# Shaping an antibody against MoaD

Our target is MoaD, a small sulfur carrier in molybdenum cofactor biosynthesis, here from the Terrabacteria group. The site we are looking at is a face of beta strands and adjoining loops, where hydrophobic side chains lie among charged ones.

Here is the target: MSINVKLFANFREGRGKVVQMDYTPGMTAQDVIDHLGITAPEIAALIVDGVDGKVDTMLTAEVKKDGYLAIFPPVAGG

And here is the starting antibody Fv: VH: QITLKESGPTLVKPTQTLTLTCTFSGFSLSRREMGVSWIRQPPGKALEWLASIYWDDKEYYNPSLKSRLTVTKDTSKNQVVLTMTNMDPVDTATYYCARSNFGHFDYWGQGTLVTVSS VL: DIQMTQSPSSLSTSVGDRVTITCRASQDIDIDLAWYQQKPGKAPKLLIYDAFILASGVASRFSGSGSGTDFTFTISSLQPEDVATYFCQQYHNGLSTFGQGTKLEIK

Backbone model:
């Protein structure tokens, strides 16, 4: 059982374009970024299972079995 | 429920301009990496991508057809419009609109056959 | 332009057989490849995206693999309802290209 994490820009360095992680029932997007070593201040946008919302709200969202995330850093100068 | 539907003329004369409208529901073009794309398929032949328009207003066109294509969106109406100029009988095809999610097409309209003939 | 070479163009096998279809990209597209199933008179249906991720609601007998230029689509055990034409699609740089299709039939 796994989830897929799409990474953008500098988040890909050392990790790749898509990272697969083991799914644990009840896991949140916060658990995912903790596993990846990404901190909330580094994140400009976060999509959880197709839903795009405010980062702090999305970090509390539970990830579905066979789900995905997309994590975006700030654009340059942003 | 996500749906897309193509509408427009089914018969066009050579040299005329084709305008097709994709009306969709169940998703927003304002979501990051979301878009709508146009794909056509001549009877019995392969799929051919035509154009895409994304949440950030970027437009992409098939390079071999770029001079003939324009894609626009109206987010308030949930519509995307394709215009293709100088139609020719070889452009006879089924035209699809599809939702683009990070570039792949996860939901498709039923398609509309456009015949180009005198 | 990125060209996609899909093979074979047609394939006839028996129910229960393993089916393999390949796509080769003319340049490195990382994992930006999807596979579609199309039945006569219908719109295509997404099966696999990002080379290996199974789309929601798609049967587990379908799988994909590859990265870079060489990609493989597999049906582990062919079923009668899998008779269709299959297409790959690359989407690497905002542009998109389809393979020419593989018509799959049952003997």

Residues are numbered sequentially along each chain, and the antibody's are labelled heavy or light. All structures and binding effects here are computed by a model, not measured.

At the outset, heavy F102 rests against target K6, F8, A70 and F72, with CDR-H1 alongside. Light D32 and D50 form salt bridges with target K17 and K6, respectively. We compare each variant with the running best, beginning with this design.

## Heavy D56N/F102Y

We begin with heavy D56N in CDR-H2 and F102Y in CDR-H3, and the variant scores far below the start. The first substitution removes a charge with no steady target contact, and the second adds a hydroxyl to the ring on the hydrophobic patch. The model cannot place this antibody reliably, and we cannot separate the two effects.

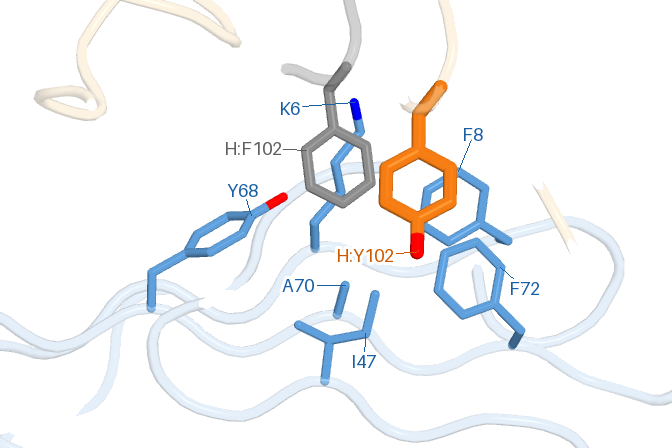
Heavy F102Y, with the old side chain in gray, the new one in orange, and target K6, F8, Y68, A70 and F72 in blue. These views use one predicted model apiece and draw its polar contacts as dashes; some don't hold up in repeat predictions, and the text doesn't count them.

## Heavy R32Y/light F52L

Pairing heavy R32Y in CDR-H1 with light F52L in CDR-L2 is predicted to destabilize the complex greatly. The arginine lies against target A45 and F72 and has a backbone hydrogen bond with target D52, while the phenylalanine covers target V18 and Q20. No dependable arrangement emerges for their replacements, and either could be responsible.

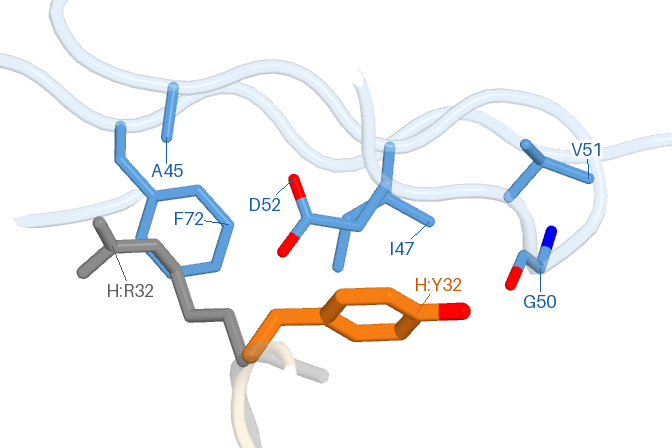
Heavy R32Y, overlaid on the earlier design's pose, near target A45, D52 and F72.

## Heavy V36I

With heavy V36I in CDR-H1, the modelled interface improves, and this becomes the running best. Neither valine nor isoleucine touches the target consistently, so contacts don't explain the gain. Perhaps the extra carbon helps support the loop from within.

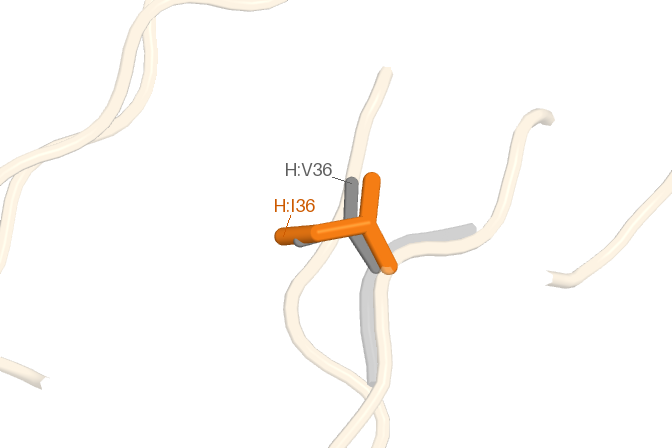
Heavy V36I, with no target residue close enough to draw.

## Heavy F102Y

Now take heavy F102Y as a single substitution: it scores below the running best. Tyrosine keeps target K6, F8 and A70 but trades F72 for Y68. Elsewhere, heavy R31 loses its hydrogen bond to target Y68, and heavy R32 its backbone bond with target D52. Accommodating the hydroxyl may disturb CDR-H1 in this background.

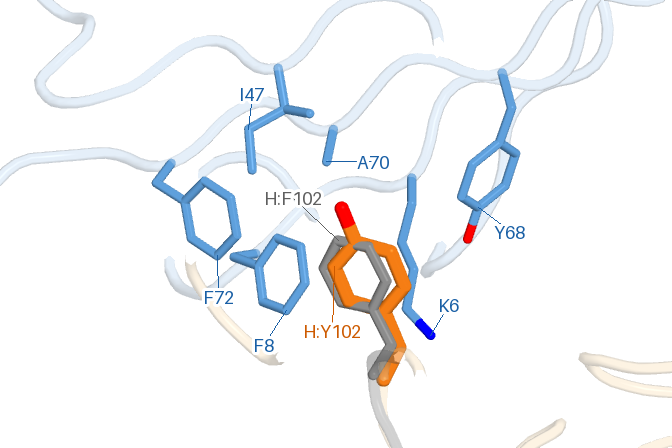
Heavy F102Y among target K6, F8, Y68, A70 and F72.

## Heavy F102L

At the same position, heavy F102L makes the modelled interface deteriorate sharply. Phenylalanine spans target K6, F8, A70 and F72, whereas with leucine the antibody has no convincing placement. Hydrophobicity alone seems insufficient, and this patch probably needs a broad, flat ring.

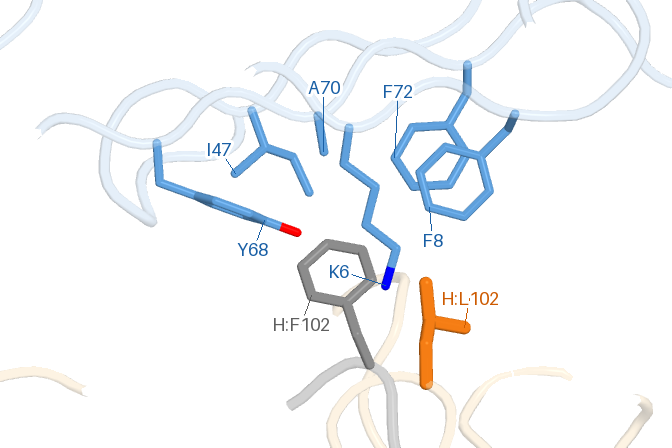
Heavy F102L beside target K6, F8, A70 and F72.

## Light H92E

Over in CDR-L3, light H92E is predicted to stabilize the complex. Histidine only grazes target K17, but glutamate forms a salt bridge with it, and a second acid beside that lysine plausibly explains the gain. Meanwhile, target Y68 gains contact with heavy F102 and loses its hydrogen bond with heavy R31. We carry this substitution forward with heavy V36I.

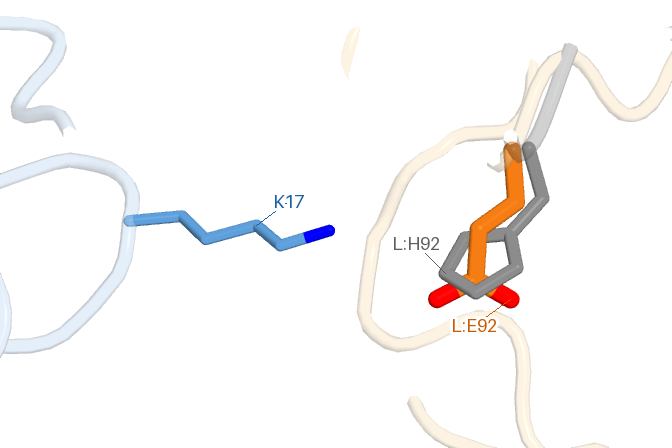
Light H92E next to target K17.

## Heavy F105L

Heavy F105L, in CDR-H3, scores about level with the running best. Neither side chain has a lasting target contact, which may be why this ring is replaceable. With nothing gained, phenylalanine stays.

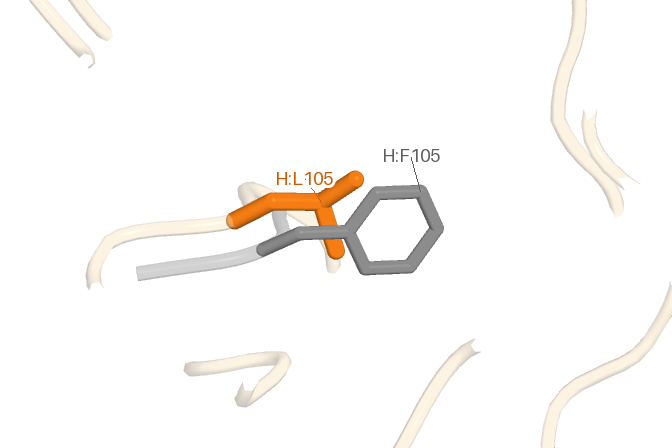
Heavy F105L, with no target residue within drawing range.

## Heavy F102Y with light E92 in place

We return to heavy F102Y, and this time the modelled interface is essentially unchanged. Both rings touch target K6, F8, Y68 and A70, although tyrosine gives up F72. The hydrogen bond from heavy R31 to target Y68 is already gone, so there may be less to disturb. The variant is not kept, but notice how a substitution's cost depends on its background.

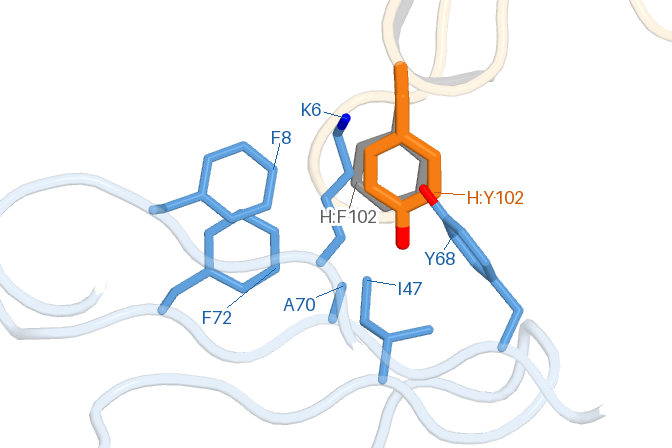
Heavy F102Y facing target K6, F8, Y68, A70 and F72.

## Heavy Y54L/F102Y

Combine heavy Y54L in CDR-H2 with heavy F102Y, and the variant scores above the running best. Both substitutions go forward. Heavy Y102 makes the same contacts as in the previous variant, and heavy position 54 has no stable target contact before or after. The comparison points to Y54L as the difference, at least alongside Y102, though the contacts don't show why.

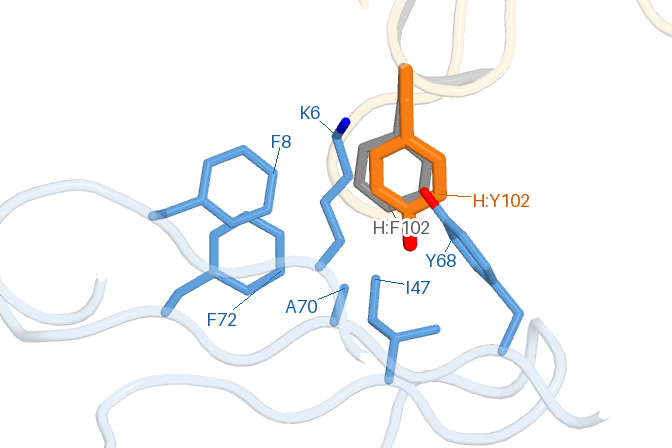
The heavy F102Y substitution of this pair, with target K6, F8, Y68, A70 and F72.

## Heavy Y102L

Next, heavy Y102L is predicted to destabilize the complex severely. Leucine retains only target Y68, letting go of K6, F8 and A70, and heavy E33 loses target F8 too. New hydrogen bonds from CDR-H1 to target G50 and D52 don't compensate, nor does a salt bridge from light D32 to target K6. Again, the patch appears to need an aromatic ring.

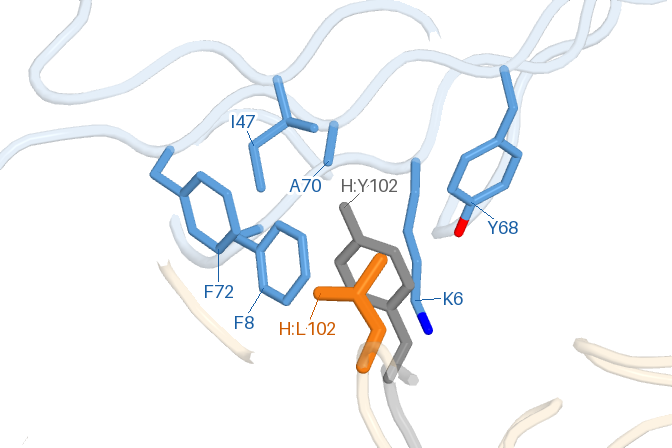
Heavy Y102L amid target K6, F8, Y68 and A70.

## Heavy R31T

Back in CDR-H1, heavy R31T scores far below the running best. Arginine by now only brushes target I47, G50 and D52, and threonine makes no persistent contact. Light I53 also shifts from target Y68 to V18. Such faint contacts hardly explain so large a drop, but arginine's charge may attract target D52 from a distance.

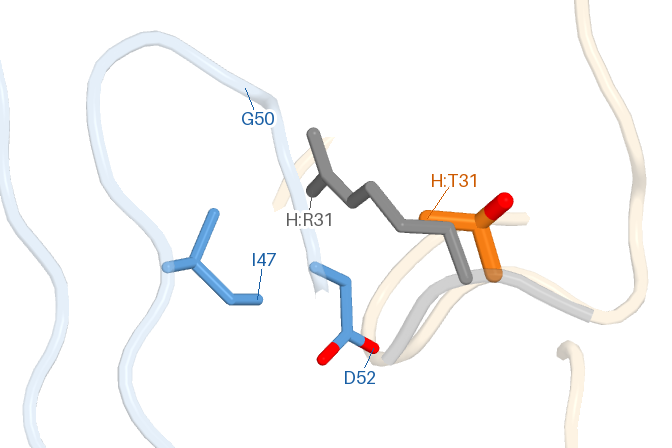
Heavy R31T near target I47, G50 and D52.

## Light D32Y

With light D32Y in CDR-L1, the modelled interface deteriorates badly. Aspartate forms a salt bridge with target K17, and the tyrosine variant cannot be positioned with confidence. Lost charge, added bulk or both could be the cause.

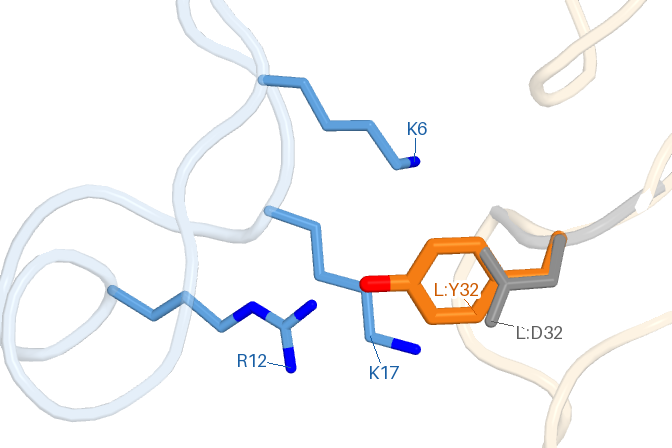
Light D32Y, superimposed on the earlier design's pose, with target K6, R12 and K17.

## Light F52L

Light F52L, now on its own, scores below the running best. Phenylalanine sits against target V18, while leucine loses that contact and only skims target Q20. Although heavy R31 picks up target I47, the smaller side chain seems to leave this strand less well covered.

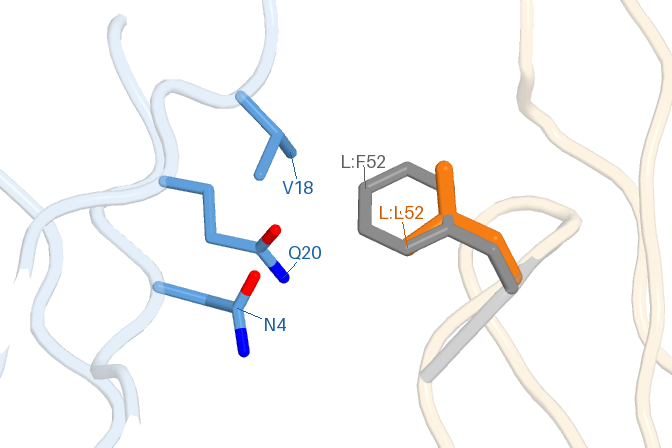
Light F52L alongside target N4, V18 and Q20.

## Light I53L

One residue along, light I53L is predicted to destabilize the complex substantially. Both isomers touch target N4 and Y68, and heavy R31 and light F52 even gain contacts, with target I47 and Q20 respectively. The contacts therefore don't explain the loss. Isoleucine's branching close to the backbone may suit the local shape better.

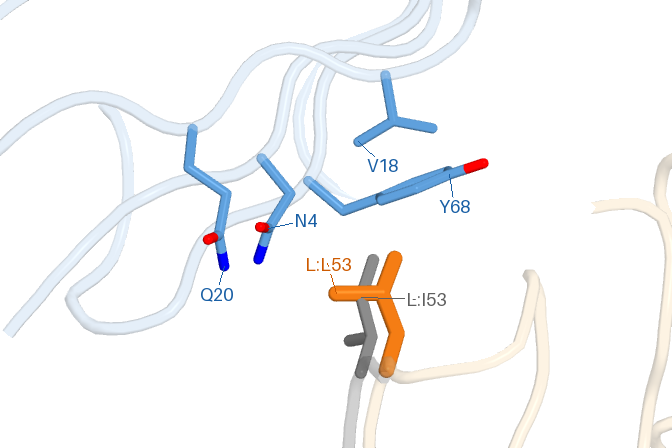
Light I53L with target N4, V18, Q20 and Y68.

## Light D50V

Still in CDR-L2, light D50V scores far below the running best. Aspartate pairs with the charge of target K6, lies against V18 and hydrogen-bonds to Y68. With valine, the model finds no trustworthy placement, probably because a nonpolar side chain can supply neither polar interaction.

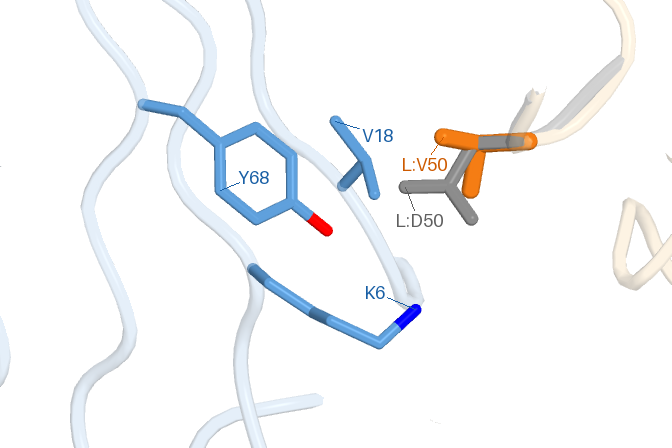
Light D50V, laid onto the earlier design's pose, beside target K6, V18 and Y68.

## Heavy R31Y

With heavy R31Y, the modelled interface deteriorates steeply. Where arginine lightly touches target I47, G50 and D52, tyrosine settles against D52. Heavy Y102 also gains target F72, and light F52 gains target Q20, yet the added contacts don't rescue the variant. Both a small and a large neutral replacement fare poorly here, which suggests that the positive charge matters.

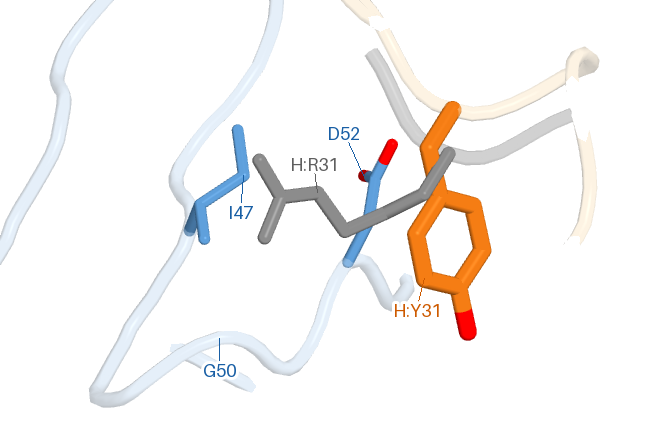
Heavy R31Y facing target I47, G50 and D52.

## Heavy V36I/Y54L/F102Y with light H92E

These substitutions make up the overall best design. It scores far above the start, and its interface is predicted with moderate confidence.

Here is its sequence: VH: QITLKESGPTLVKPTQTLTLTCTFSGFSLSRREMGISWIRQPPGKALEWLASILWDDKEYYNPSLKSRLTVTKDTSKNQVVLTMTNMDPVDTATYYCARSNYGHFDYWGQGTLVTVSS VL: DIQMTQSPSSLSTSVGDRVTITCRASQDIDIDLAWYQQKPGKAPKLLIYDAFILASGVASRFSGSGSGTDFTFTISSLQPEDVATYFCQQYENGLSTFGQGTKLEIK

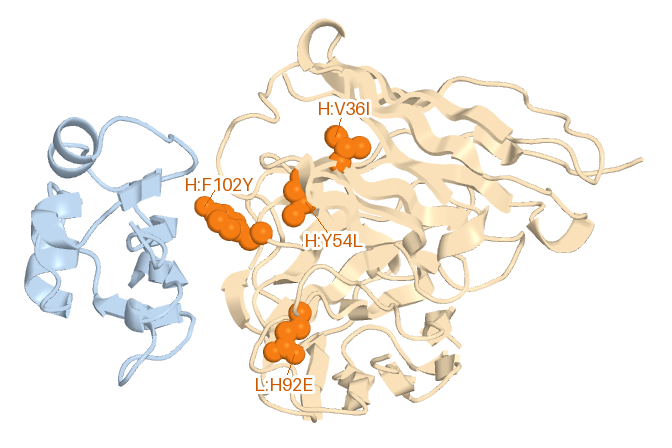
The whole final complex, with the target in pale blue, the antibody in pale orange, and side chains that differ from the start as orange spheres.

So what does MoaD want from a binder? The predictions favor an aromatic ring at heavy 102, covering target K6, F8, Y68 and A70, with tyrosine's suitability depending on the background. They favor acids facing the target's lysines: light D32 and E92 for K17, and light D50 for K6. Around these, they favor light F52 on target V18, light I53 on target N4 and Y68, and arginine at heavy 31 near target D52. Heavy R32 and E33 flank target F72, though neither is tested alone, while heavy I36 and L54 appear to help indirectly.

The predictions argue against leucine at heavy 102 or at light 52 or 53, against trading light D32 or D50 for bulky or nonpolar residues, and against neutral replacements for heavy R31. Above all, they favor keeping a ring on the hydrophobic patch and complementary charges around it.